The starting design is a 64-residue minibinder of three helices, set against a bacterial trans-aconitate 2-methyltransferase.

Target sequence: MTDIWSPNLYDGKHSFVWKFGASVIELLSPQPSERILDVGCGTGQLTAQIAESGASVVGLDNSPAMIDEARRLFPEIEFRLADAHDFQTDESFDAVFSNAALHWINEPEKVVRCIAGSLKTNGRMAVEFGGQGNVRHLSGAIEATSQSLLGEVVPHPWYFPSIAEFASLLDRNGLEVTQAAMIDRPTRLEGSDGLRNWVRMFGQHWLTQIPEEKHEQFLTQVEEIARPHLFRDSAWYADYRRIRVLAFRKERGRKQ

Starting binder: ETEEEDKAQAMEMMFEAMKYLKMKYEDSLENLKLLREAEKKDATLEELIQTFLKHFEEVRKRHK

Folding the sequences together gives this model.
């Protein structure tokens, strides 16, 4: 049976463009002769989009399931199962790309050292991820509800740096920032349950600590607190805020 | 916003959620298979979200 080609989110032979990742690929500006590392590649959709430029791309992710799926979808692309904190580096890449992955990291200095160590001299890093203030109304509502229902605030586990914090980290690791932006990107969520669905997907850090019989109460209270900030025009919005950075690996200099 | 842009955004969110929870290999493949099956049936964006959430929460309960 032969399927008719159509644009859809699953079709590995017809790569679809991730809405937000495409603008980071423009910042990356991949070239046919380049070798590029995609850190936190997931199932490889953006990795494959970068490869369409003719660049030689390697995808890296610490999830065995994501890597296995990426290999199935894009069998001609190299994917590596590795941790962004300590993967092997050889200064062989012209560029490092990362989208929506770095806010997971626990030890940002280790990740930045690995990125810097994977780049050639004058190689570049183009990344976008959650920055300072990302989802603050969502997380604020969740934290207030957690305090009300559990009697304690449960801090989120994410790395959301300011531009100053991240640029300083990059600079002390030999990466010179040439472009940086903090982008407010309020994003419409699908349906009347949009906020609740968001919490079910990304709020498991909190939900697993709430008794299951209180989950409905939890979701309702989060909605009540968030509504003045996040509900408008008959829709829920996630208050995304992204840090986007282009940086270049400096030539090794003498000690100052 | 186009419906295709909204669908692409929702799929990106669902893949991030799978990585964020650090699902076991077998459970992650099951979720990916179910998303593939729903999309082949021309599922609406809402149907894709509900298919994902149903199995995501089932995986969470298995690990309680």
């Amino acid at each position: 049976m032969t399927d008719i080609w159509s644009p859809n989110l699953y079709d590995g032979k017809h790569s679809f463009v991730w809405k937000f990742g495409a603008s980071v690929i423009e910042l990356l500006s991949p070239q046919p002769s380049e070798r590029i590392l995609d850190v936190g590649c997931g199932t490889g959709q953006l990795t494959a989009q970068i490869a369409e430029s003719g660049a030689s791309v390697v995808g890296l992710d610490n999830s065995p399931a994501m890597i296995d799926e990426a290999r199935r979808l894009f069998p001609e692309i190299e994917f590596r199962l590795a941790d962004a904190h300590d993967f092997q580096t050889d200064e062989s890449f012209d560029a490092v790309f990362s989208n929506a992955a770095l806010h997971w990291i626990n030890e940002p200095e280790k990740v930045v050292r690995c990125i810097a160590g994977s780049l050639k001299t004058n190689g570049r890093m183009a990344v976008e991820f959650g920055g300072q203030g990302n989802v603050r109304h969502l997380s604020g509502a969740i934290e207030a509800t957690s305090q009300s229902l559990l009697g304690e605030v449960v801090p989120h586990p994410w790395y959301f740096p300011s531009i100053a914090e991240f640029a300083s980290l990059l600079d002390r690791n030999g990466l010179e920032v040439t472009q940086a932006a903090m982008i407010d990107r309020p994003t419409r969520l699908e349906g009347s349950d949009g906020l609740r669905n968001w919490v079910r997907m990304f709020g498991q850090h909190w939900l697993t600590q709430i008794p299951e019989e209180k989950h409905e109460q939890f979701l309702t209270q989060v909605e009540e607190i968030a509504r003045p900030h996040l509900f408008r025009d008959s829709a829920w919005y996630a208050d995304y805020r992204r840090i986007r950075v282009l940086a270049f690996r400096k030539e090794r200099g003498r000690k100052q | 916003e186009t419906e295709e842009e909204d669908k692409a955004q929702a799929m990106e969110m669902m893949f991030e959620a799978m990585k964020y929870l650090k699902m076991k290999y077998e459970d992650s493949l099951e979720n990916l298979k179910l998303l593939r099956e729903a999309e082949k049936k021309d599922a609406t964006l809402e149907e894709l979200i509900q298919t994902f959430l149903k199995h995501f929460e089932e995986v969470r309960k298995r690990h309680k």

Helix 1 supplies most of the interface, touching the target's Trp18, Met66, Met201 and Phe202. Helix 2 lies along target residues Pro64 to Arg72, and helix 3 runs past the target's Glu190, Asn197 and Gln204. All structures and changes in binding here are predicted, not measured. Each round mutates the parent, meaning the best design so far.

## Round 1: Position 13

Mutating methionine 13 to isoleucine gives predicted binding about equal to the parent's. Methionine touches the target's Leu189, Met201 and Phe202, while the shorter isoleucine reaches only Phe202. Hydrogen bonds gained elsewhere may compensate. The parent stays.

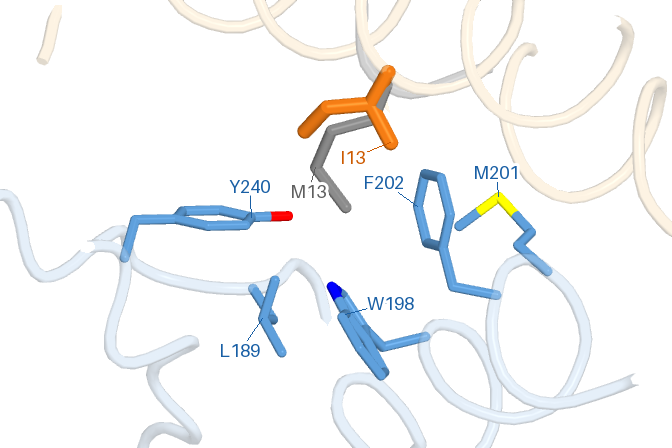
Methionine 13 (gray) to isoleucine (orange), with target residues including Leu189, Met201 and Phe202 in blue. Here and below, any dashes link polar atoms that lie close in one sampled model; the description keeps to bonds found in a majority of the models.

## Round 2: Position 20

Once tyrosine 20 is changed to phenylalanine, the binder is expected to hold much as before. Either ring sits against the target's Trp104, Pro157, Trp158 and Phe202, so the hydroxyl seems dispensable. Tyrosine is retained.

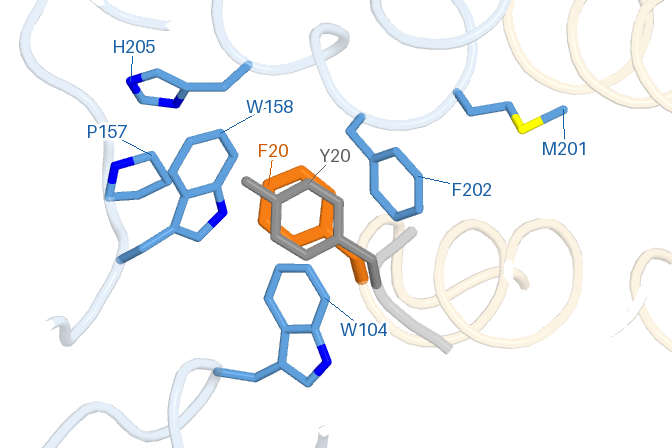
Tyrosine 20 to phenylalanine, with the target's Trp104, Trp158 and Phe202.

## Round 3: Position 6

Aspartate 6 to arginine is classed as a predicted gain in affinity. Aspartate puts a negative charge beside the target's Glu190, whereas arginine forms a salt bridge with it. Relief of that repulsion probably helps, and this variant becomes the parent.

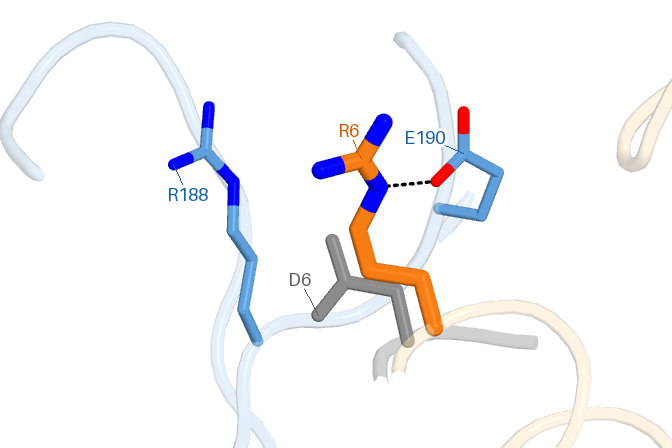
Aspartate 6 to arginine, with the target's Arg188 and Glu190.

## Round 4: Position 53

According to the model, leucine 53 to glutamine likely weakens binding greatly. Leucine rests against the target's Asn197, Arg200 and Met201. With glutamine, the binder cannot be placed reliably, so its contacts are unknown. A polar amide may be a poor substitute for hydrophobic packing here. Leucine stays.

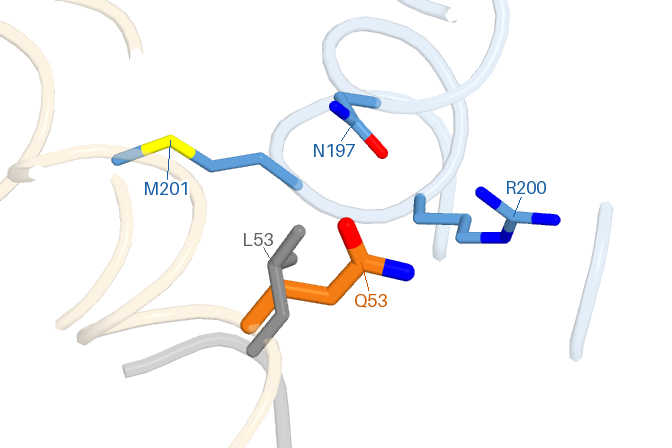
Leucine 53 to glutamine, with the target's Asn197, Arg200 and Met201.

## Round 5: Position 39

If glutamate 39 is mutated to valine, predicted binding goes up. Glutamate only grazes the target's Trp5 and Phe16. Valine settles against target residues His14 and Phe16, and its backbone hydrogen-bonds to His14. A compact nonpolar group appears to suit these rings. Val39 is carried forward, although the binder's Arg6 and Glu57 lose their salt bridges in this structure.

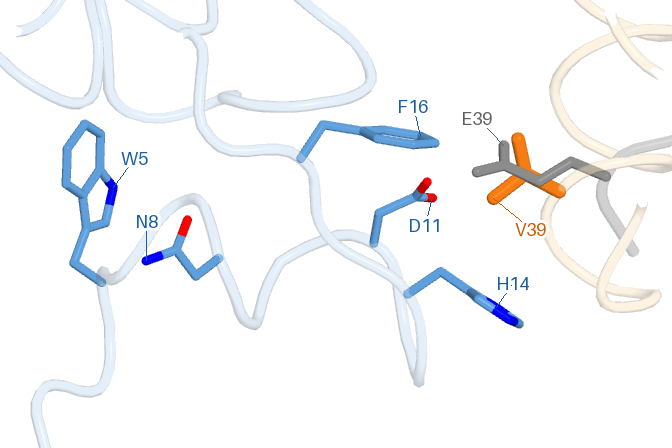
Glutamate 39 to valine, with the target's Trp5, His14 and Phe16.

## Round 6: Positions 12 and 20

Glutamate 12 to leucine and tyrosine 20 to phenylalanine are compared together against the parent, and computed binding is far worse. Position 12 still touches the target's Trp18, and position 20 keeps its aromatic neighbors, so the contacts explain little.

Since Phe20 alone is neutral in round 2, suspicion falls on Leu12. Glu12 hydrogen-bonds to the target's Asn99 in the starting design, suggesting a polar site. Neither mutation is kept.

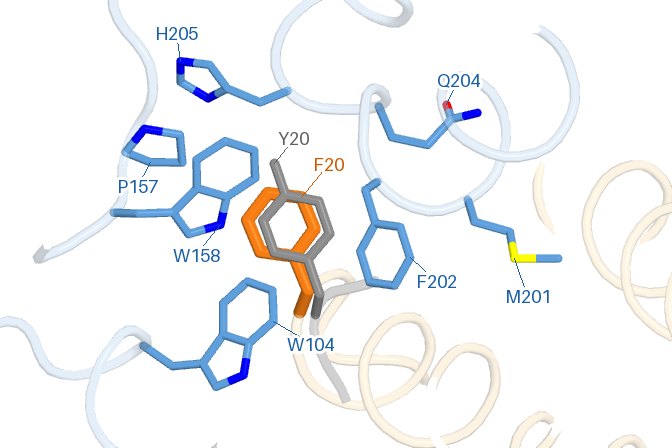
Tyrosine 20 to phenylalanine, with the target's Trp104, Pro157, Trp158 and Phe202.

## Round 7: Positions 21 and 60

With leucine 21 changed to asparagine and arginine 60 to lysine, the binder is predicted to grip more tightly. Position 21 trades packing against the target's Gln204 for a hydrogen bond to the backbone of target Met201. Position 60 gives up a salt bridge with the target's Glu212 and leans on that same Gln204. Neither mutation can be credited alone, and both enter the parent.

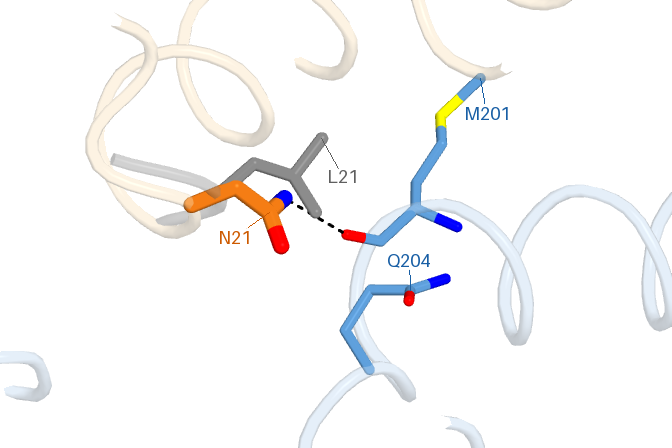
Leucine 21 to asparagine, with the target's Met201 and Gln204.

## Round 8: Position 19

The prediction classes lysine 19 to methionine as affinity-reducing. Both side chains lie against the target's Met66, but only lysine can form the salt bridge with target Asp61. The charge therefore seems to matter, and lysine remains.

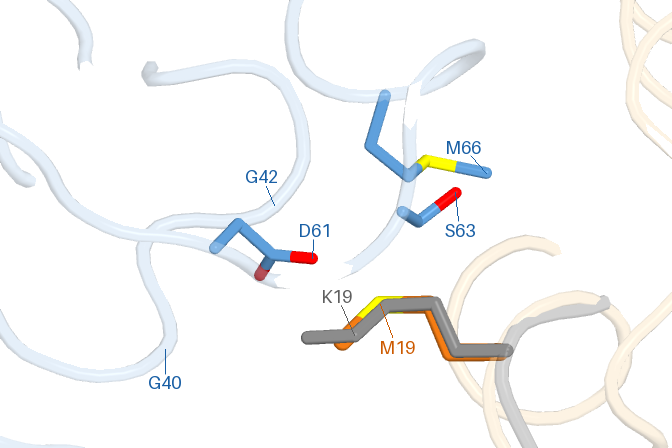
Lysine 19 to methionine, with the target's Asp61 and Met66.

## Round 9: Positions 6 and 45

The model suggests that arginine 6 to alanine, paired with leucine 45 to histidine, has little effect on binding. Alanine loses the salt bridge to the target's Glu190, present again in this parent, but also escapes the like charge of target Arg188. Histidine touches Glu190 as leucine does. These effects may cancel, and the parent stands.

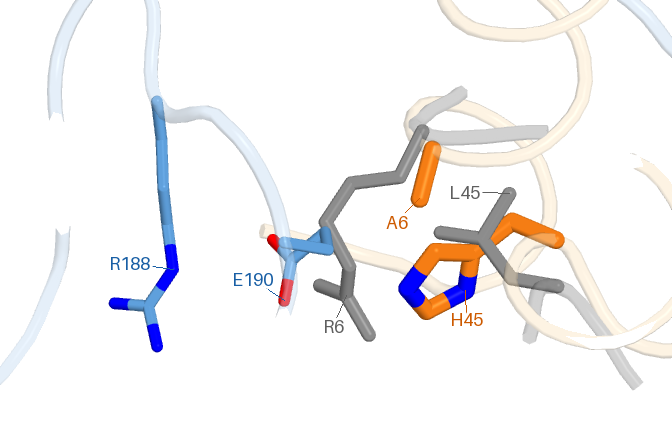
Arginine 6 to alanine and leucine 45 to histidine, with the target's Arg188 and Glu190.

## Round 10: Position 18

If methionine 18 is mutated to phenylalanine, predicted binding drops sharply. Methionine nestles against the target's Met66, while phenylalanine finds no lasting contact. The rigid ring may not fit where a flexible chain does. The mutation is dropped.

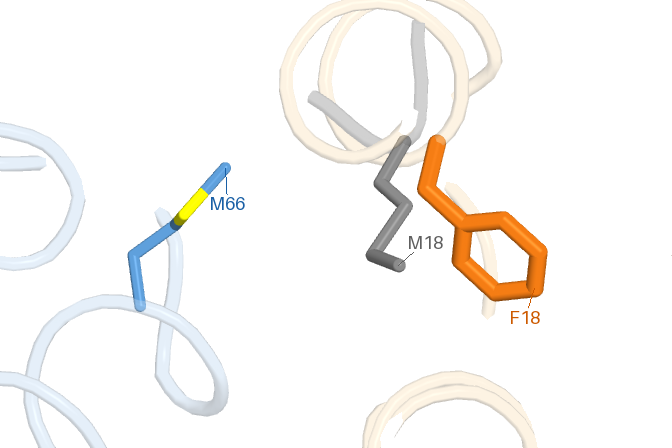
Methionine 18 to phenylalanine, with the target's Met66.

## Round 11: Positions 13 and 40

Methionine 13 to isoleucine together with lysine 40 to tyrosine is judged worse than the parent in predicted binding. Isoleucine again loses the target's Met201. Lysine hardly reaches target His14, while tyrosine meets the target's Pro7 and Tyr10. Ile13 alone is neutral on an earlier parent and Tyr40 is never tried alone, so the cause is uncertain. Both are set aside.

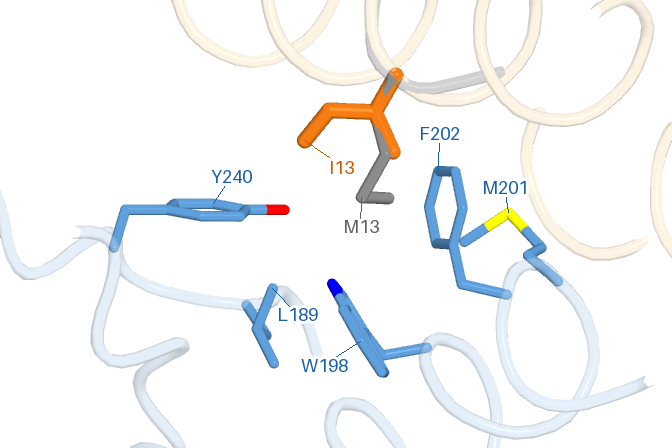
Methionine 13 to isoleucine, with the target's Met201 and Phe202.

## Round 12: Position 9

Once glutamine 9 is changed to histidine, modelled binding is much the same. Glutamine skims the target's Phe20, Thr187 and Arg188. Histidine packs against target Val17 and Thr187, but nearby binder residues lose touch with the target's Phe16, perhaps offsetting that. Glutamine stays.

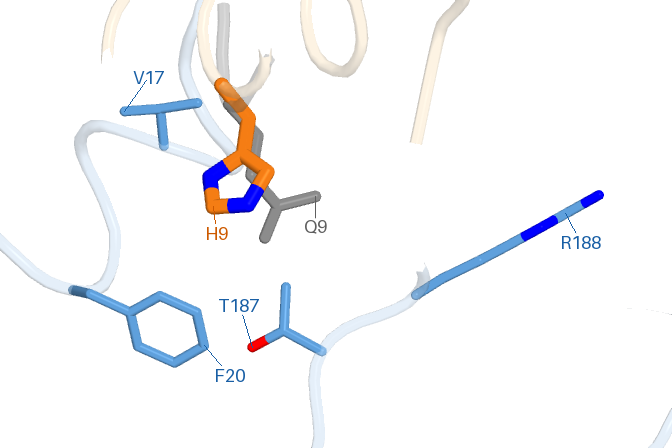
Glutamine 9 to histidine, with the target's Val17, Phe20, Thr187 and Arg188.

## Round 13: Position 42

Aspartate 42 to glycine is classed as neutral for predicted affinity. This loop aspartate only brushes the target's Lys13 and His14, and glycine makes no consistent contact, so there seems little to lose. The parent is unchanged.

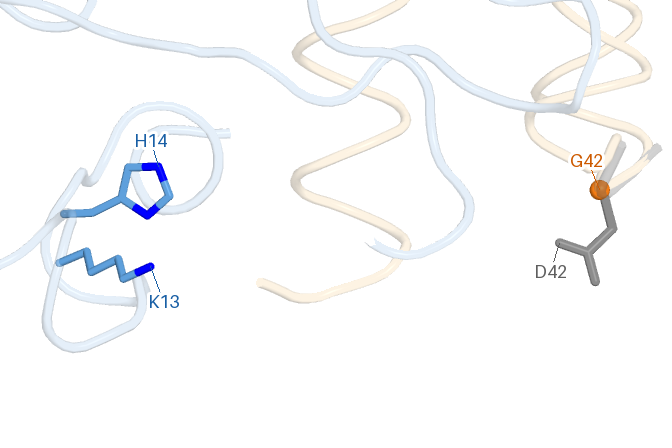
Aspartate 42 to glycine, with the target's Lys13 and His14.

## Round 14: Position 42 again

By the model's account, aspartate 42 to asparagine likely leaves binding as it is. Asparagine also forms no lasting contact, suggesting that the negative charge near the target's Lys13 contributes little. Aspartate remains.

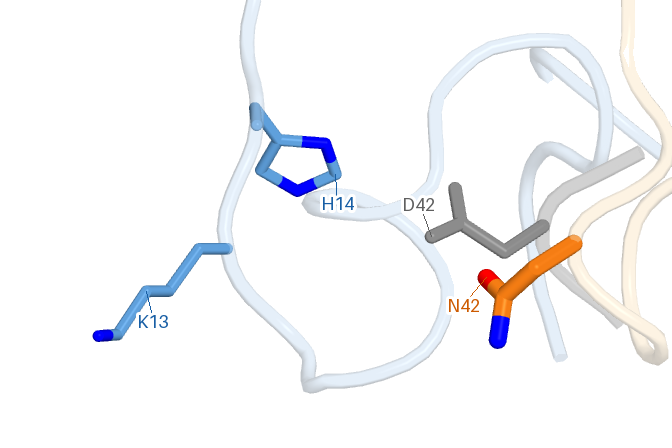
Aspartate 42 to asparagine, with the target's Lys13 and His14.

## Round 15: Position 45

If leucine 45 is mutated to proline, predicted binding rises. Both residues touch the target's Glu190. Elsewhere, the binder's Gln9 gains a hydrogen bond to the backbone of target Arg188, and binder Ile49 meets target Asn197.

Similar contacts appear in neutral rounds, so they do not clearly explain the gain. Proline often suits the first turn of a helix and may steady helix 3 here. Pro45 joins the parent.

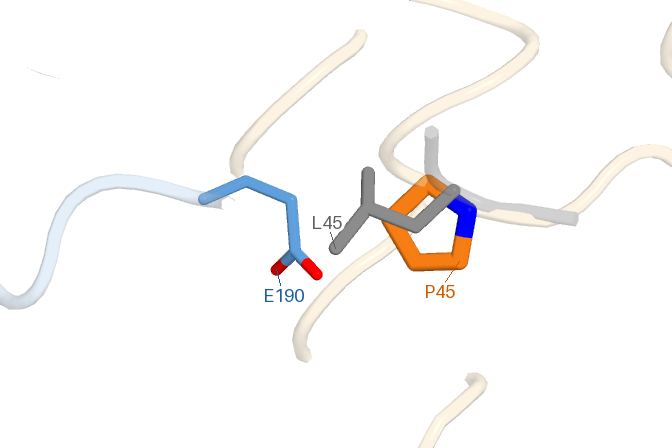
Leucine 45 to proline, with the target's Glu190.

## Round 16: Position 20

Set against the parent, tyrosine 20 to leucine is judged about equivalent in computed binding. Leucine loses a hydrogen bond to the target's Trp158 but still contacts that ring, along with target Trp104 and Phe202. Hydrophobic bulk appears to be enough. The parent keeps tyrosine.

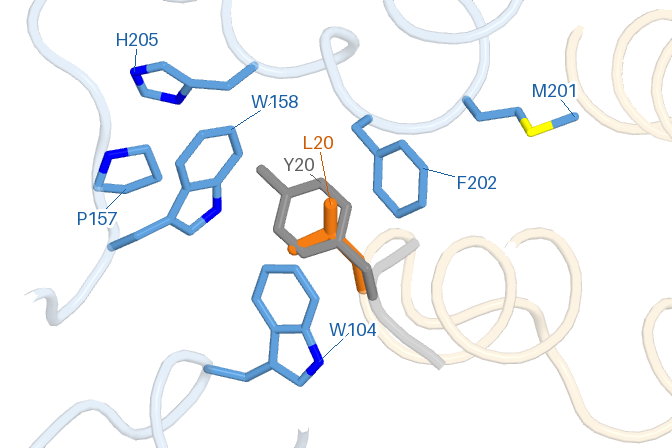
Tyrosine 20 to leucine, with the target's Trp104, Trp158 and Phe202.

## Round 17: Position 8

With alanine 8 changed to glycine, the binder is expected to bind about as before. Losing the methyl group leaves only glancing contact with the target's Phe16 and Trp18, while the binder's Phe15 picks up target Met66, possibly compensating. Alanine stays.

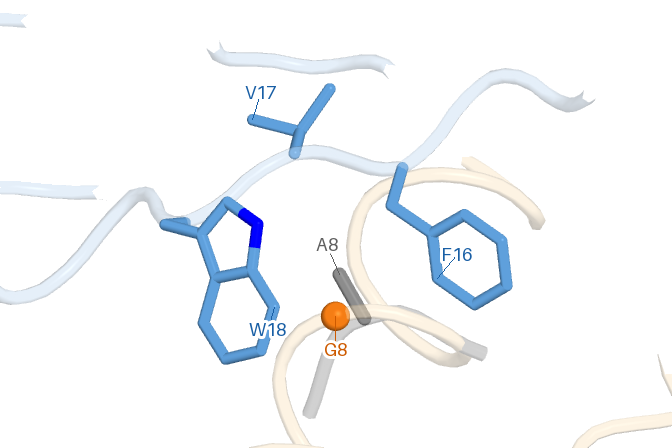
Alanine 8 to glycine, with the target's Phe16, Val17 and Trp18.

## What the target wants

The best design is the one from round 15, predicted to bind far better than the start. It carries aspartate 6 to arginine, leucine 21 to asparagine, glutamate 39 to valine, leucine 45 to proline and arginine 60 to lysine.

Final binder: ETEEERKAQAMEMMFEAMKYNKMKYEDSLENLKLLREAVKKDATPEELIQTFLKHFEEVKKRHK

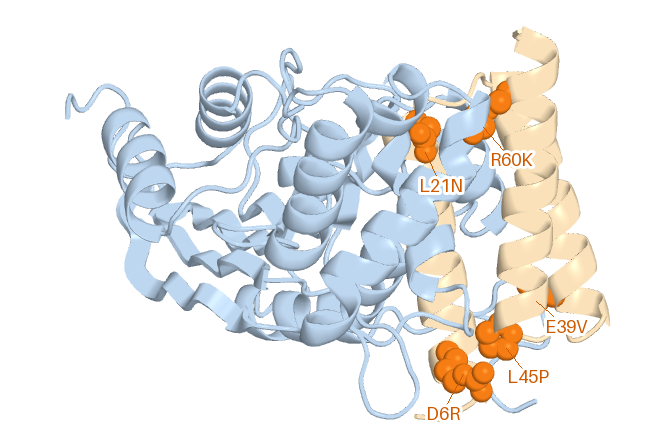
The final complex, with the target pale blue, the binder pale orange and side chains that differ from the start as orange spheres.

The predictions favor a binder with flexible Met18 against the target's Met66, positive Lys19 beside target Asp61, hydrophobic Leu53 against target Met201 and, probably, polar Glu12. Binder position 20 accepts any of the large hydrophobic side chains tried, while positions 8, 9 and 42 also tolerate their substitutions.

Around that core, the predictions favor compact, nonpolar Val39 by the target's His14 and Phe16, proline near the start of helix 3, and the Asn21 and Lys60 pair near target Met201 and Gln204. At binder position 6, avoiding a negative charge beside the target's Glu190 may matter more than making a salt bridge. The changes to avoid in the binder are a rigid ring at 18, a polar side chain at 53, loss of the charge at 19 and, less certainly, a hydrophobic residue at 12.